We started from a 63-residue minibinder with three helices, set against the ribonuclease P protein component from Turicimonas.

The target sequence: MTKLKDSSLGPEKRIKSSSEFLRILQARFPEATKCYSEWFEAKALFKFEHARVRYGFTVGKKFAVRSVDRNLVKRLLRESARSNSAAFEALAEEKKVGLDINLRLKKKYVFPAQSLKSLKQEIRADADLLMKNLYDKVTQCCKGGS

The starting binder: DPEFKSYEKELERFLKILRRRGGKLSKKEKKEFKKFIERMLKNPKVSPEDKRFLKFLYNYLFQ

Predicted structure:
Amino acid sequence: MTKLKDSSLGPEKRIKSSSEFLRILQARFPEATKCYSEWFEAKALFKFEHARVRYGFTVGKKFAVRSVDRNLVKRLLRESARSNSAAFEALAEEKKVGLDINLRLKKKYVFPAQSLKSLKQEIRADADLLMKNLYDKVTQCCKGGS
Amino acid sequence: DPEFKSYEKELERFLKILRRRGGKLSKKEKKEFKKFIERMLKNPKVSPEDKRFLKFLYNYLFQ
């Protein structure tokens, strides 16, 4: 009998309050680092009271007008964060540094005229690339550029 | 200061310099920041959370 491994981001791994999002928005080097992809900005705020990793997903009406579009993009981001979470959690535990990571849509999403499947694959691959680059940058920050 | 200065004030000054220089400090500035961090890490009144942040800065700047 095998217990299912945590395959989703539970509530304890989600940033919830507007004040916490604001803190991430206002944070600057060296307390935070950030990366960009075609579709997204990722910003990580370093936390020193714990070594937990949490995620926030910011998809504004400016960039995705319909709520179904915003929910789609948030789901793609959540799926990317989930698939990278073990790596970030291992890094956080090793370095004894917590991470609040916000992923934010910065490119206008419009429902595609042709293939939704193709666009979803493109956006998800872009999120995965962003997460990989963020991981490398956080690693660099924690090792003083080694 | 000679032995103790306001931790928050000195830390804020260091952070302002780091931000202005994009993390690229002169040898003199690195020496000064290293001394400050090492002294504060030994201060029992600095919280464990703040010591973890100081260790993070130390590793970033000198490792």
């Amino acid at each position: 009998m095998t217990k299912l491994k945590d395959s989703s981001l539970g509530p304890e791994k989600r940033i919830k309050s507007s004040s916490e999002f604001l803190r991430i928005l206002q944070a600057r080097f060296p307390e935070a680092t950030k990366c960009y992809s075609e579709w997204f900005e990722a910003k990580a705020l370093f936390k020193f009271e714990h070594a937990r990793v949490r995620y926030g997903f910011t998809v504004g009406k400016k960039f995705a007008v319909r709520s179904v579009d915003r929910n789609l993009v948030k789901r793609l981001l959540r799926e990317s964060a989930r698939s990278n979470s073990a790596a970030f959690e291992a890094l956080a535990e090793e370095k004894k540094v917590g991470l609040d990571i916000n992923l934010r849509l910065k490119k206008k999403y419009v429902f595609p005229a042709q293939s939704l499947k193709s666009l979803k694959q493109e956006i998800r691959a872009d999120a995965d690339l962003l997460m990989k680059n963020l991981y490398d940058k956080v690693t660099q920050c924690c090792k003083g550029g080694s | 200061d000679p032995e103790f200065k306001s931790y928050e004030k000195e830390l804020e000054r260091f952070l302002k310099i780091l931000r202005r220089r994009g993390g690229k400090l002169s040898k003199k500035e690195k020496k000064e920041f290293k001394k400050f961090i090492e002294r504060m890490l030994k201060n029992p009144k600095v919280s464990p959370e703040d010591k973890r942040f100081l260790k993070f800065l130390y590793n970033y700047l000198f490792q």

Every structure and outcome here was computed from modelled interfaces, and none was measured in the lab.

The binder sat on the target with two of its helices. Helix 1 lay along a target loop, with L15 against the target's P30 and L18 against F29 and P30. The binder's R19 touched R28 and F29, hydrogen-bonded to the F29 backbone and formed a salt bridge with E31, although it lay close to the like charge of R28.

On helix 3, the binder's E49, R52 and F53 gathered around the target's F48, with R52 also hydrogen-bonding to its backbone. The binder's F56 reached the target's F46, F48, C141 and C142, while L57 rested on P30, and Y60 on F29 and C141.

## Design 1

L15F+Y60D underperformed the starting design in silico by a wide margin. The binder's L15 had rested on the target's P30, and Y60 on F29 and C141, but the new design could not be placed reliably. Swapping an aromatic ring for a short, charged aspartate plausibly left that nonpolar patch uncovered, though the bulkier F15 may also have contributed.

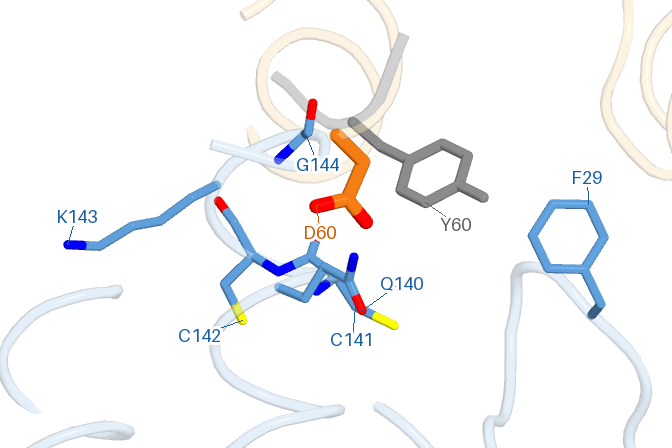
Y60D laid onto the earlier pose near the target's F29 and C141, with the old side chain in gray, the new one in orange and target residues in blue. Each close-up shows one of several predicted models, with close polar atoms joined by dashes; a bond that most other predictions lack is treated as absent in the text.

## Design 2

G23L+R52W+F53K also fell far short of the start in silico, and its pose was uncertain. The binder's G23 and Q63 had only grazed the target, whereas R52 and F53 both lay on the target's F48. Tryptophan lacks arginine's flexible reach, and lysine offers no ring for an aromatic neighbor, so those two edits were the likelier causes.

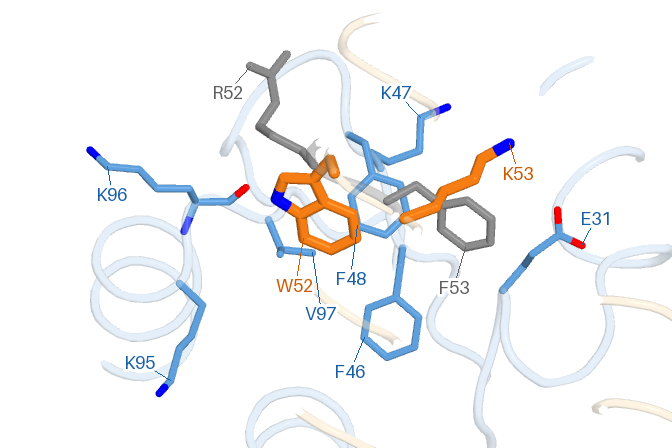
R52W+F53K laid onto the earlier pose, near the target's E31, F46 and F48.

## Design 3

With E49P+F53E+N59I+Y60F, the binder again heavily underperformed in silico. No dependable pose emerged, so we could only reason from the old contacts. The binder's F53 had touched the target's E31 and F48, and a glutamate there would set one negative charge beside another. Proline might have disturbed helix 3, and the subtler edits at 59 and 60 could not be judged separately.

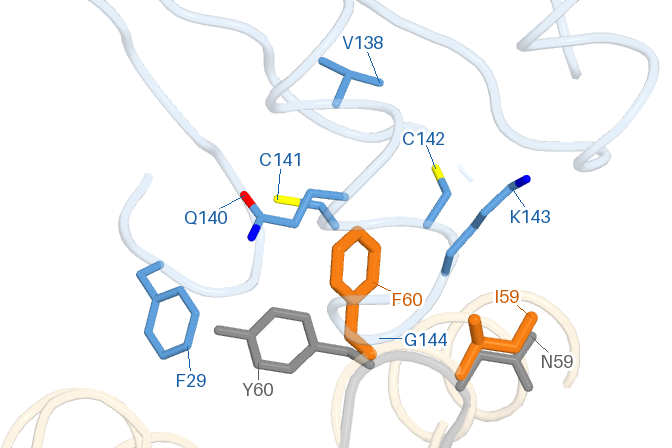
Y60F+N59I laid onto the earlier pose, near the target's F29, C141, K143 and G144.

## Design 4

F4A+K28R+N59D outperformed the start in silico. Binder positions 4 and 28 made no lasting target contact before or after. N59 had just brushed the target's K143 and G144, while D59 settled against G144. An acidic side chain may suit the neighborhood of a lysine, but no salt bridge appeared, and the gain belonged to the three edits together. This became the best design so far.

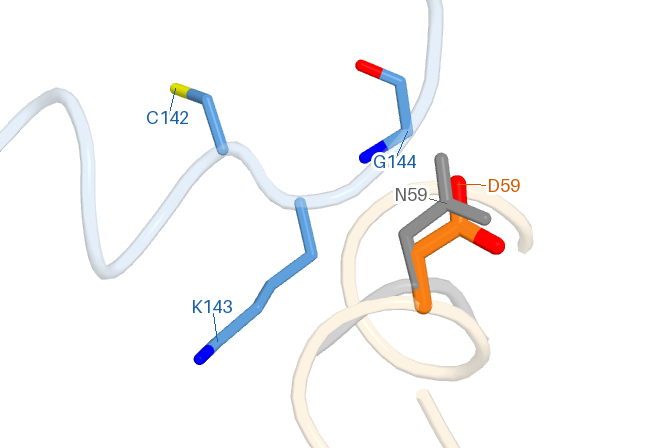
N59D beside the target's C142, K143 and G144.

## Design 5

Adding L15K+R21G gave a binder that outperformed design 4 in silico. Where the binder's L15 had touched only the target's P30, K15 lay against both P30 and E31 and formed a salt bridge with E31. Lysine seemed well matched here, with a hydrocarbon stem for the proline and a positive tip for the glutamate.

The binder's R19 gave up its own bridge to E31, and F56 gained contact with the target's V97. Position 21 stayed away from the target, though its edit could still have mattered. Both edits were carried forward.

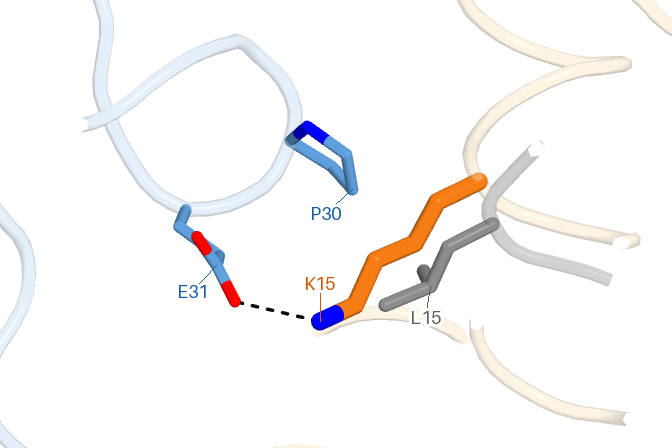
L15K beside the target's P30 and E31.

## Design 6

K15R, made alone, underperformed design 5 in silico. The binder's R15 kept the salt bridge to the target's E31, and R19 regained one as well. However, neither position 15 nor the binder's L18 lay against the target's P30 any longer. The extra charge pairing apparently did not make up for the lost nonpolar contact, and K15 stayed.

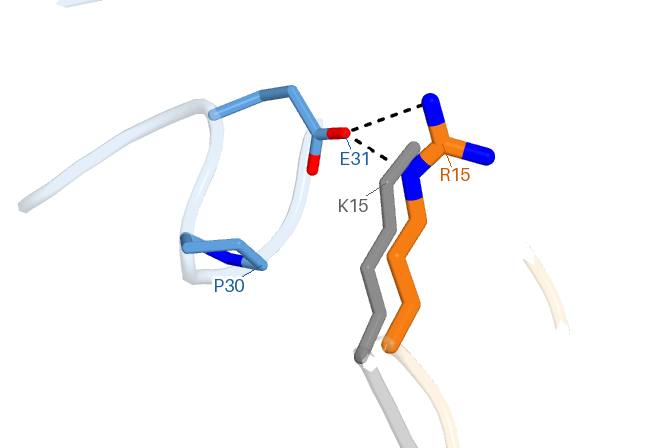
K15R beside the target's P30 and E31.

## Design 7

R52K+F53W looked conservative, yet it greatly underperformed the best design so far in silico. The binder's K52 still touched the target's F48 but no longer hydrogen-bonded to its backbone, and the binder's E49 lost contact with F48. W53 kept the contacts with the target's E31 and F48 and added P30. The missing hydrogen bond, crowding by the larger ring, or both could have been responsible.

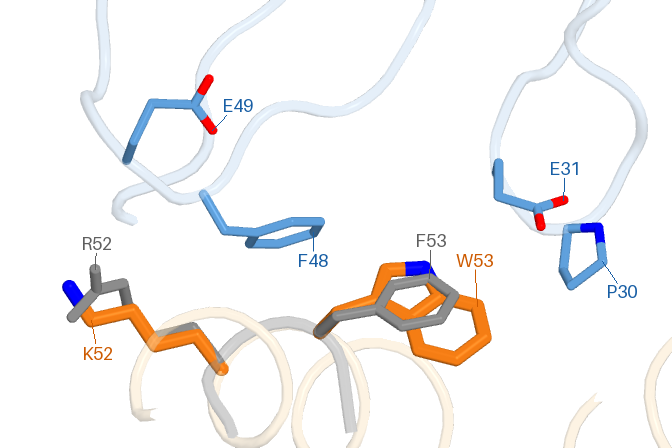
F53W+R52K near the target's P30, E31, F48 and E49.

## Design 8

L18E+E49D+F53W+F56I underperformed design 5 severely in silico, leaving no trustworthy pose. The binder's L18 had covered the target's F29 and P30, a poor setting for a charge. F56 had spanned the target's F46, F48, V97, C141 and C142, which the smaller, branched isoleucine would probably struggle to do. With two further edits near F48, no single cause could be picked out.

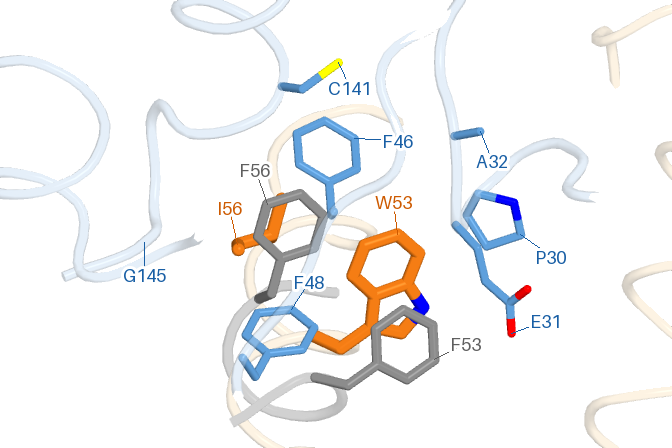
F56I+F53W near the target's P30, E31, F46, F48 and C141.

## Design 9

Next came K15Y+R19D+R52M, which trailed design 5 by a long way in silico. Its placement was unresolved, but each edit removed a positive side chain from a position with a polar contact: K15 with the target's E31, R19 with the F29 backbone and R52 with the F48 backbone. Aspartate might have complemented the target's R28, yet any such benefit failed to rescue this combination.

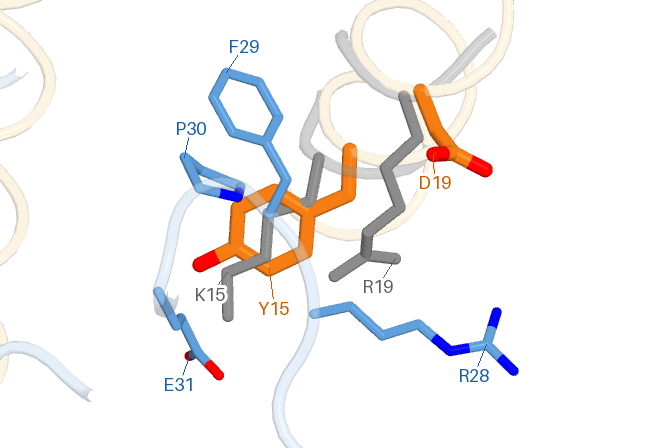
K15Y+R19D along the target's R28, F29, P30 and E31.

## Design 10

In silico, R19S+E49R+R52H+Y60I substantially underperformed the best design so far. The binder's short S19 touched only the target's R28, losing F29 and its backbone hydrogen bond. I60 lost the target's F29 and scarcely reached C141, and the binder's K15 slipped off P30.

There were gains, too. The binder's R49 formed a salt bridge with the target's E49, though near the like charge of the target's R23, and H52 hydrogen-bonded to the target backbone at both F48 and K96. These new polar contacts seemed unable to offset the losses around F29 and P30.

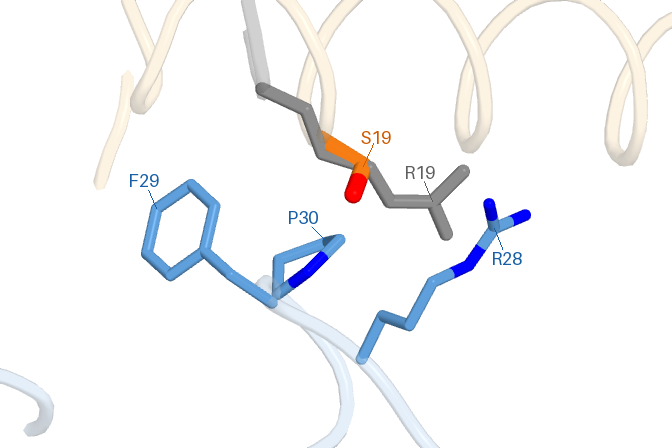
R19S beside the target's R28, F29 and P30.

## Design 11

L18Y+E49V+R52F was another large step below design 5 in silico, with no reliable pose. The binder's E49 and R52 had both touched the target's F48, and making them nonpolar might have seemed a good match for that ring. But a phenylalanine side chain cannot donate a hydrogen bond to the target backbone, and the larger Y18 may have crowded the target's F29 and P30.

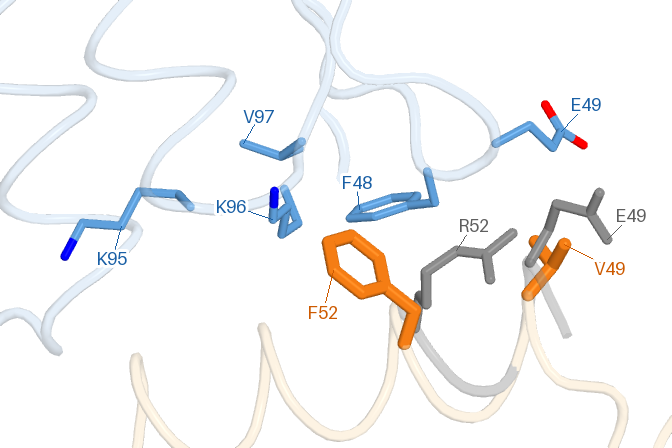
R52F+E49V near the target's F48, E49 and K96.

## Design 12

The pair F56H+D59W markedly underperformed design 5 in silico, and its position on the target was unclear. Histidine put a smaller, more polar ring where the binder's F56 had filled a largely hydrophobic patch. Tryptophan added bulk and removed a negative charge where D59 had rested on the target's K143 and G144. Either could have upset the fit.

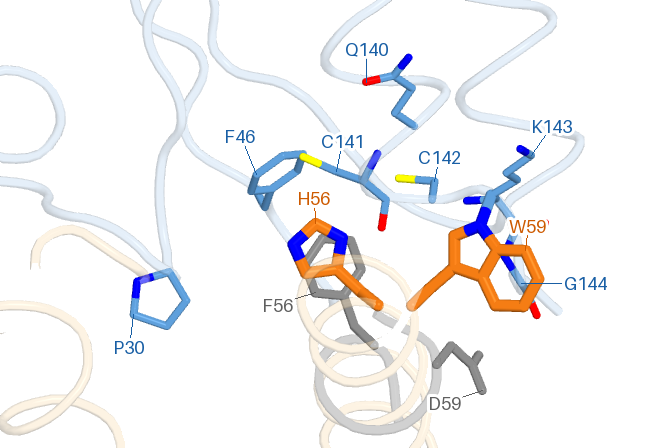
F56H+D59W near the target's F46, C141, K143 and G144.

## Design 13

The single edit I17L outperformed design 5 in silico. Neither side chain made steady contact with the target, and the only shift was that the binder's R19 stopped resting on the target's F29, so the contacts did not explain the gain. Leucine generally suits a helix better than isoleucine and may have steadied helix 1. L17 was kept.

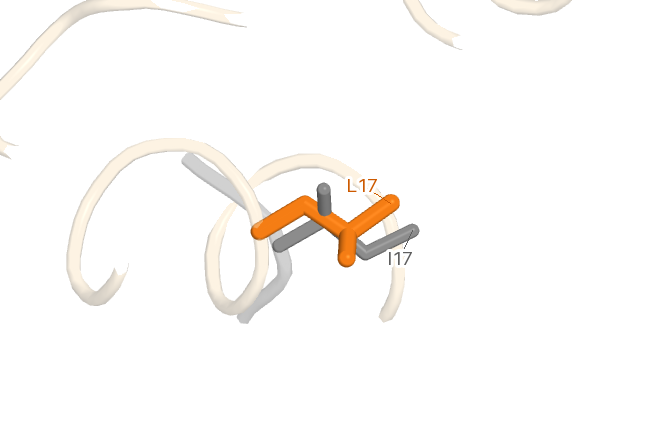
I17L, with no target residue close enough to be drawn.

## Design 14

K34R+I37V+L61V+Q63N in turn outperformed design 13 in silico. Binder positions 34, 37 and 61 remained clear of the target, and N63 grazed the target's K143 just as Q63 had. The binder's R19 did recover its contact with the target's F29. A subtle adjustment within the binder was possible, but no one edit could be credited. All four entered the best design so far.

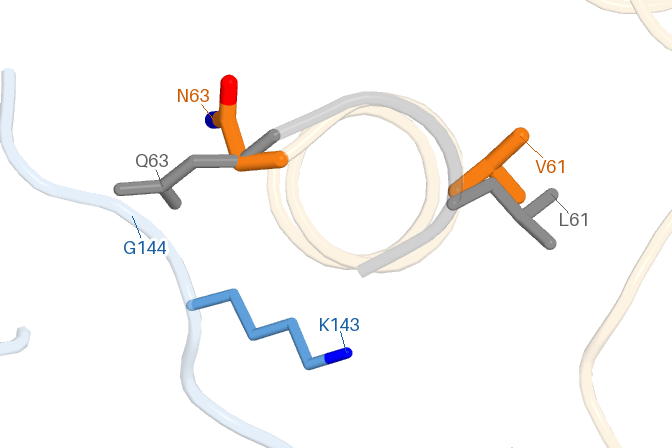
Q63N+L61V near the target's K143 and G144.

## Design 15

Y7G+L54I performed about level with design 14 in silico. Neither binder position engaged the target before or after, although the binder's E12 moved close to the like charge of the target's E31. The pair appeared to be tolerated, and design 14 stayed in place.

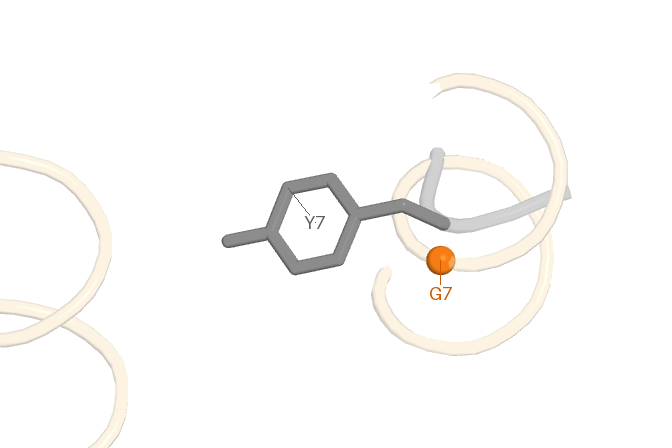
Y7G, with no target residue near enough to be shown.

## Design 16

K15R+R19K+E49D+D59N underperformed design 14 in silico by a large margin and yielded no convincing pose. K15R had already been unfavorable alone, and D59N undid an edit from design 4. K19 might not have held arginine's hydrogen bond to the target's F29 backbone, and the shorter D49 might not have reached the target's F48. Chemically similar residues were not interchangeable in this combination.

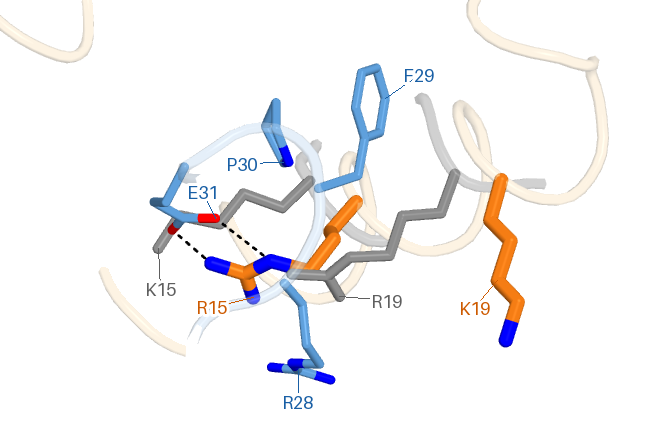
K15R+R19K along the target's R28, F29, P30 and E31.

## The overall best

Design 14 was the overall best, far outperforming the start in silico with a confidently predicted interface. It carried F4A+L15K+I17L+R21G+K28R+K34R+I37V+N59D+L61V+Q63N.

Its sequence: DPEAKSYEKELERFKKLLRRGGGKLSKREKKEFRKFVERMLKNPKVSPEDKRFLKFLYDYVFN

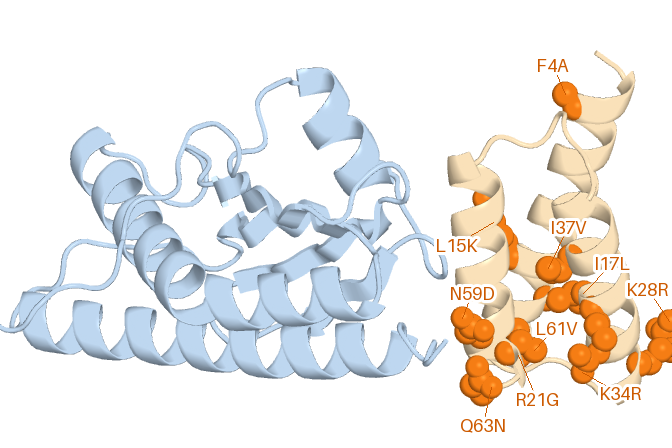
The whole final complex, with the target in pale blue, the binder in pale orange and side chains that differ from the start as orange spheres.

So what did this target want? On binder helix 1, the predictions favored K15, which both covered the target's P30 and paired with E31, a nonpolar L18 against P30, and a long R19 reaching the F29 backbone.

On helix 3, they favored keeping E49, R52 and F53 around the target's F48, with R52 supplying a backbone hydrogen bond. They also favored the hydrophobic ring of F56 across the target's F46, F48, V97, C141 and C142, the aromatic Y60 on F29 and C141, and a small, acidic D59 beside G144. The binder's L57 rested on P30 but was never varied.

The predictions disfavored arginine at binder position 15 and, more generally, trading contact with the target's F29 and P30 for extra salt bridges. Designs that put charges at binder positions 18, 53 or 60, shortened R19, or replaced R52 or F56 all fared poorly, though always with other edits present. The predicted gains came with that core intact, from edits at its rim and away from the target.